# Substitutions in a nanobody against a Pseudomonas DUF1652 protein

Our target is a DUF1652 domain-containing protein from Pseudomonas: MMTISFQEARQIIELSFVPLACECKEEEQGITVRLFHAQSGEPQLVVTAIAPERYASIRAISQLVLEIRQELSVAKLRKQMSYSL

Our starting nanobody, numbered sequentially along the chain, is: EVQLVESGGGLVQPGGSLRLSCAASGFTFRNIFDSWVRQAPGKGLEWVATILVTGSRADYVDSVKGRFTISRDNAKKSLYLQMNSLRAEDTAVYYCAKEYYDDYNNPGVYRGQGTLVTVSS

Backbone model:
């Protein structure tokens, strides 16, 4: 299994959510991914404590990106349900 | 509209080789990853390999490492799987898959109809 550097992983992850803005921040024991609207800065999702093995290969990154998109979809649905009543 | 068509499957003896192709048309989606997945008779889908659409990096399930090679032809928007040293356990319907997302990051997967690979002595 090929190991991907943090810099390469960050580039892939941040490009995966365009046009939504994405910031990957390296922390002591992993990364935090923040998604927000590029124009307004309105936060959409923050995923913390992402362990290094979650972005150490392209397979891992593809799964991580999919999971984050699913979380983003759930967050949007919760917002809609909150407003529909 | 995106269409994915797999080809190149067939009957082959153990130790043999096959090259699968996936032709894509309709470029209405964003994706970063292309994959091959397979489904053996009576079993669920199993991930086989993923490649960045740039072609620079690929990853494989352990059982096929060293035997299978995933590749792309970016000019043709074609995806390939070179399968060498085939084993009976590789018998499955093979699908190419493209993960897509819309402008709101809603996910989905395009998957073709599949191509059957049978490895039998």
């Amino acid at each position: 299994m090929m190991t991907i550097s943090f810099q390469e992983a960050r580039q892939i992850i941040e490009l995966s959510f365009v046009p939504l803005a994405c910031e990957c921040k390296e922390e002591e024991q992993g990364i935090t991914v923040r998604l927000f609207h590029a124009q307004s800065g309105e936060p959409q999702l923050v995923v913390t404590a992402i362990a290094p093995e979650r972005y150490a290969s392209i397979r891992a990154i593809s799964q991580l990106v999919l999971e984050i998109r699913q979380e983003l979809s759930v967050a949007k649905l919760r917002k809609q349900m909150s407003y529909s009543l | 509209e995106v269409q994915l068509v797999e080809s190149g499957g067939g009957l082959v003896q153990p130790g043999g080789s096959l090259r699968l192709s996936c032709a894509a048309s309709g470029f209405t989606f964003r994706n970063i990853f292309d994959s091959w997945v397979r489904q053996a008779p009576g079993k669920g889908l199993e991930w086989v390999a993923t490649i960045l659409v740039t072609g620079s990096r690929a990853d494989y399930v352990d059982s096929v490492k060293g035997r299978f090679t995933i590749s792309r032809d970016n000019a043709k928007k074609s995806l390939y799987l070179q399968m060498n040293s085939l084993r009976a356990e590789d018998t499955a319907v093979y699908y190419c898959a493209k993960e897509y997302y819309d402008d709101y990051n809603n996910p989905g997967v395009y998957r073709g109809q599949g191509t059957l690979v049978t490895v039998s002595s």

All the structures and outcomes we look at come from computation, and none has been measured in the laboratory.

## I51→L and P107→M

We begin with I51→L in the binder's CDR2 and P107→M in its CDR3, and predicted affinity stays about the same. Neither side chain at 51 makes a lasting contact. P107 rests against target R69, while methionine also reaches target L66 and Q70. That extra reach brings no net benefit, so the starting design remains the parent sequence, our best so far.

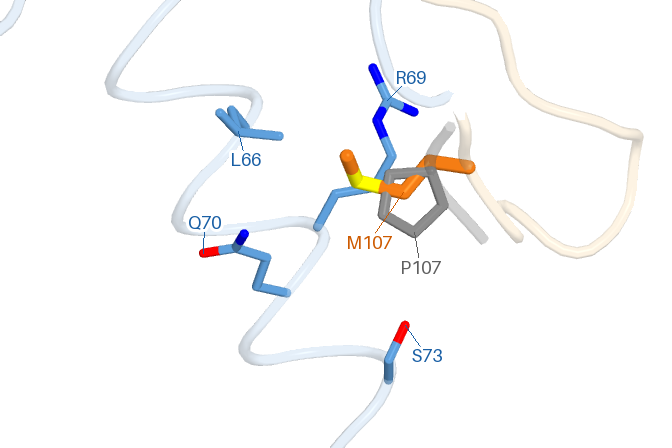
P107→M beside target L66, R69 and Q70, with the old side chain gray, the new one orange and target residues blue. The close-ups each come from a single predicted structure, whose polar contacts are dashed; the text counts only contacts that most of the models share.

## Y104→E and N105→W

This candidate combines Y104→E and N105→W in CDR3, and comes out level in the prediction. Binder position 104 trades a backbone hydrogen bond to target K76 for packing. Tryptophan gives up asparagine's hydrogen bonds to target F17 and R69, but covers target F17 through L20 and bonds through its backbone to target S73. Gains and losses may cancel, and we keep neither substitution.

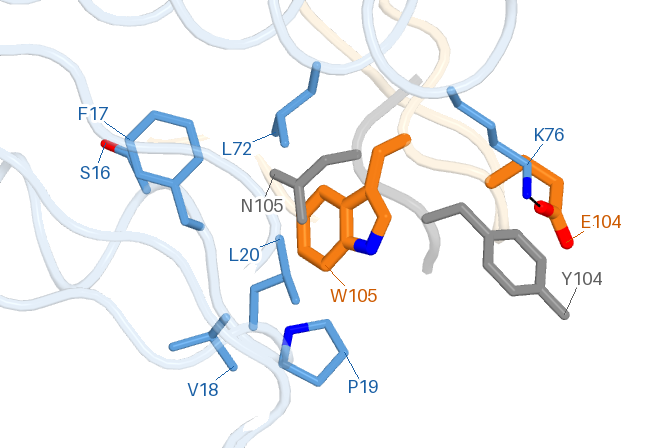
Y104→E and N105→W with target F17, P19, L72 and K76.

## R30→N

In CDR1, R30→N is predicted to be tolerated. The arginine only grazes target loop residues V18 and P19, and asparagine makes no consistent contact. This parent sequence apparently has little to lose here, and it stays as it is.

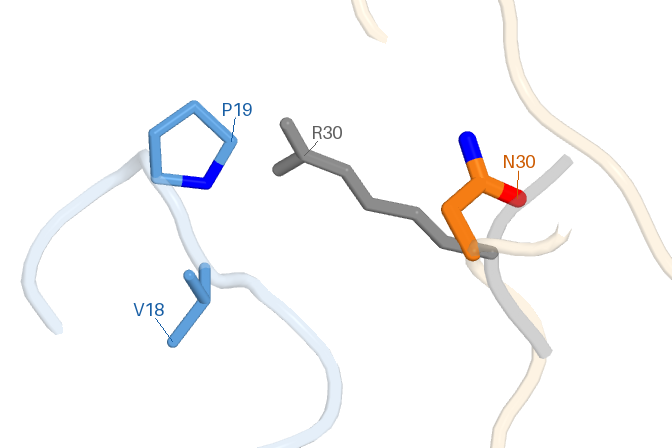
R30→N near target V18 and P19.

## L52→I

With L52→I in CDR2, predicted affinity increases. Leucine touches target I12 and I58, whereas isoleucine touches only I12, so the local contacts don't explain the gain. Branching nearer the backbone may adjust how the binder sits: its Y101 gains a hydrogen bond to the backbone of target V18, though its R57 loses one to target T3. We carry I52 forward.

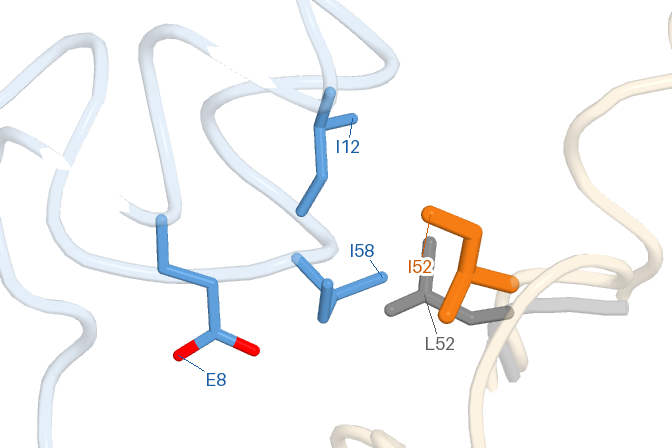
L52→I among target E8, I12 and I58.

## P107→A

Next is P107→A in CDR3, which leaves the modelled interaction essentially unchanged. Alanine lies against target R69 as proline does, suggesting that this contact doesn't need the ring. Binder N105 loses some packing, and we retain proline.

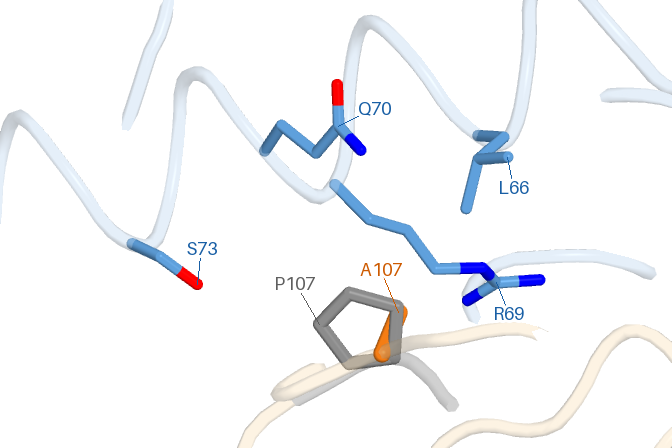
P107→A beside target L66, R69 and Q70.

## R30→N and R57→S

Pair R30→N in CDR1 with R57→S in CDR2, and predicted affinity decreases sharply. The candidate cannot be placed reliably, so we reason from the parent sequence. There, R30 touches target V18, while R57 forms a salt bridge with target E8 and lies against target I4 and I58. Serine has neither the charge nor the length for that job. This is a plausible cause, but R30→N may contribute, and we drop both.

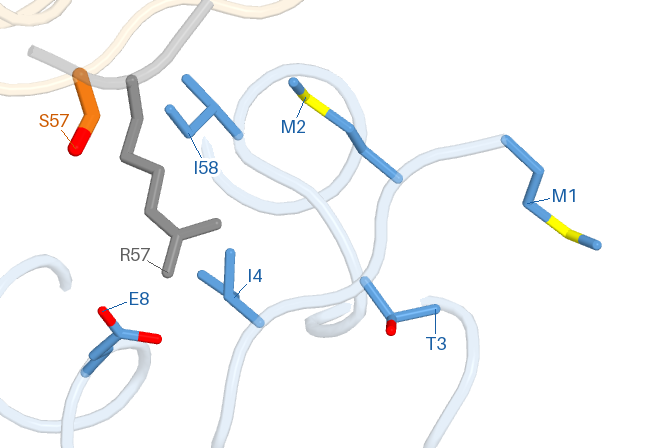
R57→S with target I4, E8 and I58.

## Y101→I and D103→V

The CDR3 substitutions Y101→I and D103→V come out behind in the prediction. Y101 hydrogen-bonds to the target backbone at S16 and V18 and packs against target S16, F17 and R69. Isoleucine, with no ring or hydroxyl, keeps only R69. D103 merely brushes target P19, and valine loses that touch. The tyrosine looks like the larger loss, though the pair cannot prove it. Neither goes forward.

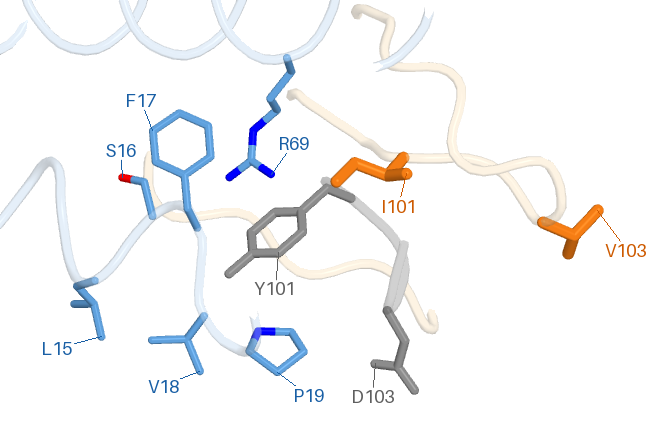
Y101→I and D103→V with target S16, V18, P19 and R69.

## E99→D

Shortening a CDR3 acid with E99→D makes little difference to predicted affinity. Aspartate preserves the salt bridge to target R69 but no longer reaches target L66. Binder I32 picks up target L15, while binder Y101 loses its hydrogen bonds to the target backbone. The parent sequence keeps glutamate.

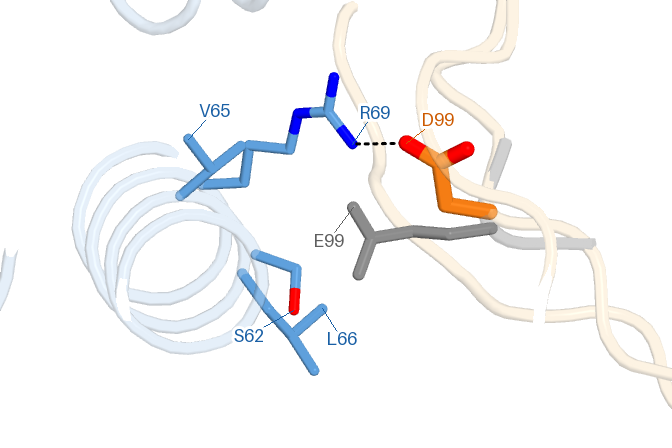
E99→D facing target L66 and R69.

## S56→K

For S56→K in CDR2, predicted affinity holds steady. Neither residue engages the target consistently, so the added charge presumably finds no partner. We stay with serine.

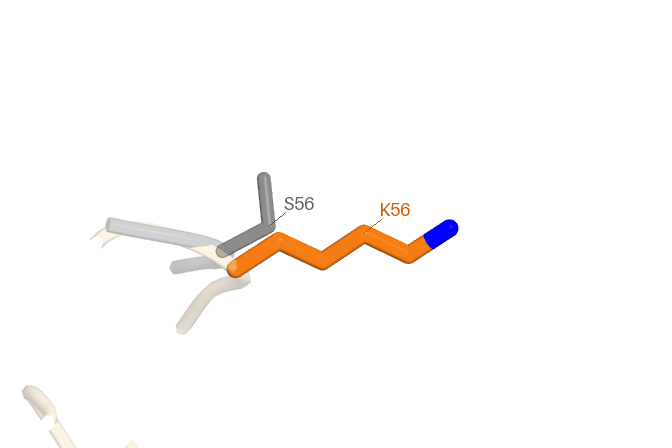
S56→K, with no target residue close enough to draw.

## E99→M

Now take E99→M in CDR3: the modelled interaction gets weaker. Methionine settles against target V65 and L66 but cannot form the salt bridge with target R69. Binder Y101 and N105 each lose a hydrogen bond too. Hydrophobic contact seems a poor exchange for the charge pair, and we set this candidate aside.

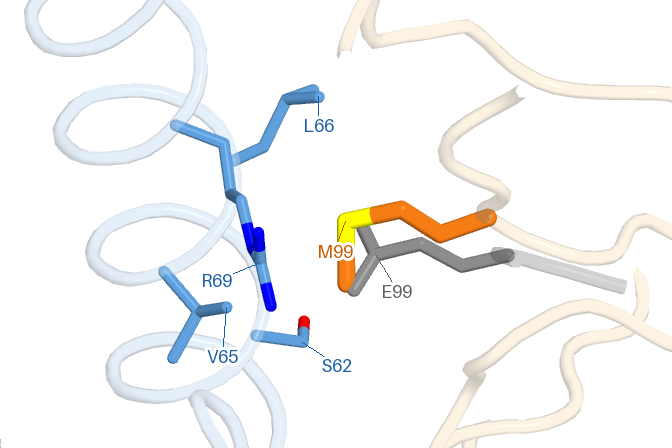
E99→M facing target V65, L66 and R69.

## I52→L and P107→A

Together, I52→L in CDR2 and P107→A in CDR3 are predicted to be tolerated. Leucine regains target I58 alongside I12, and alanine maintains the contact with target R69. Since restoring leucine has no evident cost in this pair, isoleucine's advantage may depend on its surroundings. The parent sequence is unchanged.

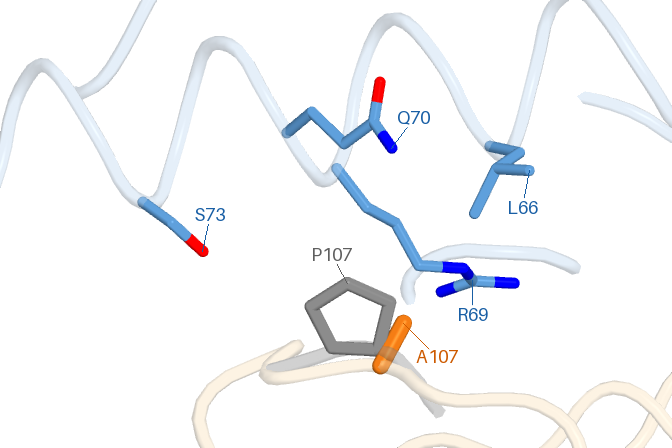
P107→A near target R69, Q70 and S73.

## E99→R

Reversing a CDR3 charge with E99→R is predicted to be damaging. We have no trustworthy arrangement of this complex to inspect. Still, the acid that pairs with target R69 is gone, and a second arginine could repel it. Alongside aspartate and methionine, this suggests a preference for negative charge at 99. We discard the arginine.

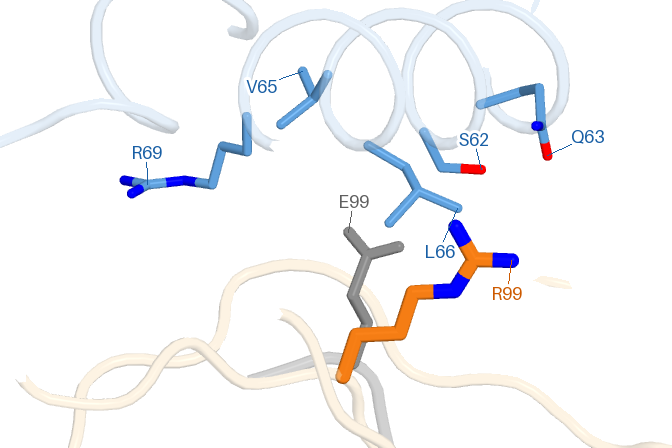
E99→R with target S62, L66 and R69.

## F33→T and D103→Y

The candidate with F33→T in CDR1 and D103→Y in CDR3 comes out far behind in the prediction, and its placement is uncertain. In the parent sequence, F33 nestles among target I12, I58, I61, S62 and V65, while D103 only skims target P19. Small, polar threonine probably cannot fill that largely hydrophobic site, although a bulky tyrosine at 103 could also interfere. We keep neither.

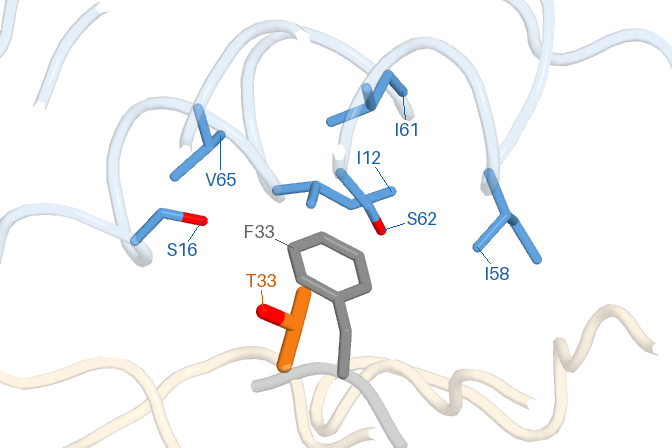
F33→T among target I12, I58, I61, S62 and V65.

## E99→D and P107→A

When we combine E99→D and P107→A in CDR3, the modelled interaction gets much stronger. Both positions still meet target R69, aspartate by a salt bridge and alanine by packing. Elsewhere, binder I32 gains target L15, binder D103 settles against target P19, and the backbone of binder N105 bonds to target S73. Meanwhile N105 leaves target F17, and binder Y104 loses its bond to target K76.

Each substitution alone is about neutral in this same parent sequence, so the gain belongs to the pair. Perhaps two smaller residues let the loop reseat around target R69. This candidate becomes the parent sequence.

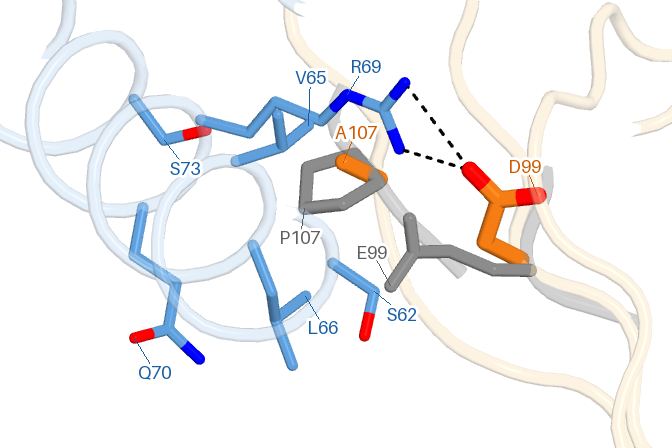
E99→D and P107→A with target L66, R69 and S73.

## I32→K and T50→V

Predicted affinity decreases greatly with I32→K in CDR1 and T50→V in CDR2. Lysine still touches target S16, but replaces hydrophobic packing against target L15 with a hydrogen bond to its backbone. Valine keeps threonine's contact with target I58 and adds target R59. Binder Y101 loses its hold on target S16 and V18. A charge beside target L15 may be unwelcome, but we cannot separate the substitutions, and both are dropped.

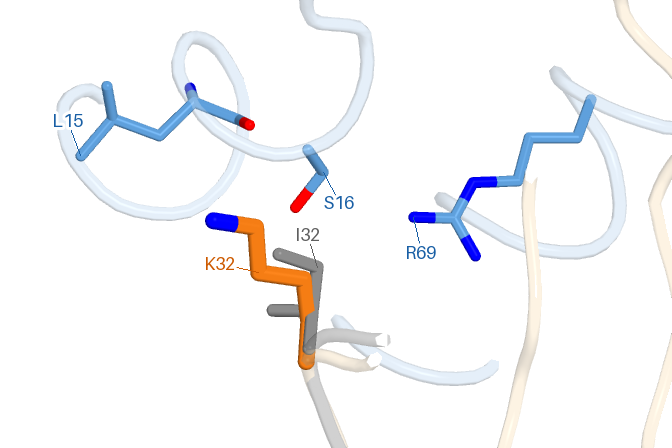
I32→K with target L15, S16 and R69.

## Y100→E

In CDR3, Y100→E comes out behind in the prediction. Tyrosine has only a glancing contact with target R69, and glutamate forms no stable one despite its complementary charge. The ring may instead support the loop's shape, since binder Y101 and N105 lose their hydrogen bonds to target V18 and S73 while other bonds form. We retain tyrosine.

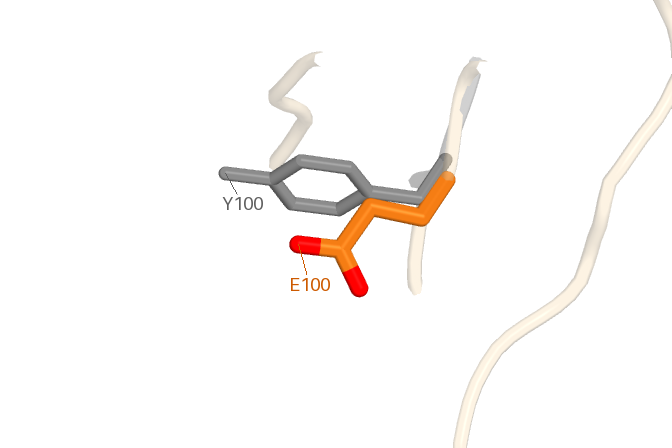
Y100→E, with no target residue near enough to draw.

## R30→N in the current parent sequence

We return to R30→N in CDR1, and here predicted affinity decreases. Arginine only brushes target V18 and P19. Asparagine gains a hydrogen bond to the V18 backbone, but binder Y101 loses its own, and binder D103 leaves target P19. A substitution tolerated in the starting design may thus disturb this arrangement of CDR3. We keep arginine.

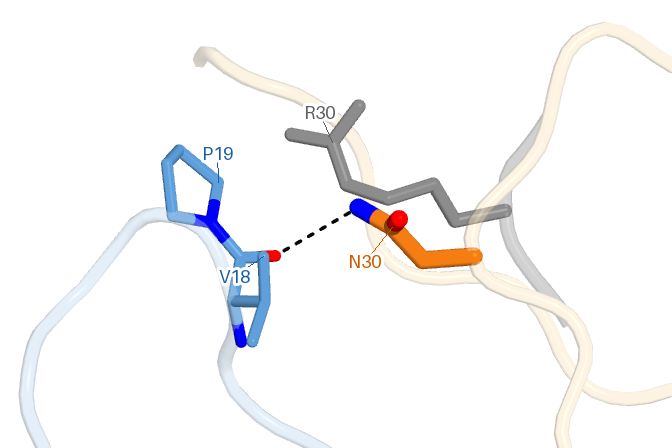
R30→N beside target V18 and P19.

## What this target wants from a binder

The best candidate carries L52→I, E99→D and P107→A. It comes out far ahead of the start in the prediction, with moderate confidence in its modelled interface.

Its sequence is: EVQLVESGGGLVQPGGSLRLSCAASGFTFRNIFDSWVRQAPGKGLEWVATIIVTGSRADYVDSVKGRFTISRDNAKKSLYLQMNSLRAEDTAVYYCAKDYYDDYNNAGVYRGQGTLVTVSS

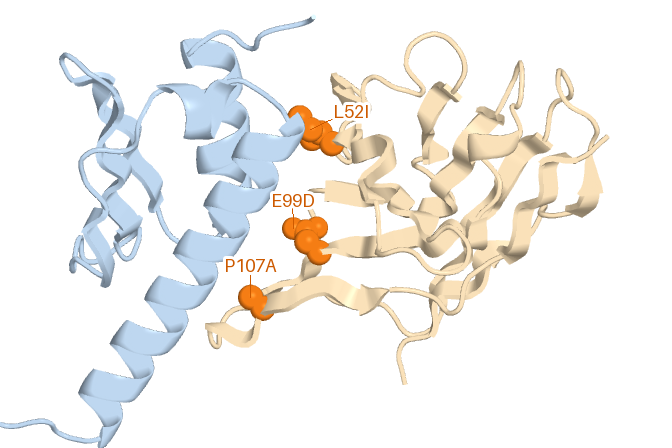
The final complex, with the target pale blue, the binder pale orange and side chains that differ from the start as orange spheres.

The predictions favor a hydrophobic center, with binder F33 and I52 against target I12 and I58, and binder I32 against target L15. Around it they favor two salt bridges, from binder R57 to target E8 and from an acid at 99 to target R69. That acid does best as aspartate paired with alanine at 107. Binder Y101 adds aromatic packing and a hydrogen bond to the target's loop. For positions 32, 33, 57 and 101, our evidence comes from contacts and paired substitutions, so it is less direct.

The predictions argue against a neutral or positive residue at 99 and, more tentatively, against shrinking F33, R57 or Y101 or putting lysine at 32. They also favor keeping binder R30 and Y100 in the final design, although both hardly touch the target. Extra contacts alone do not promise higher predicted affinity, so judge each substitution in the sequence that will carry it.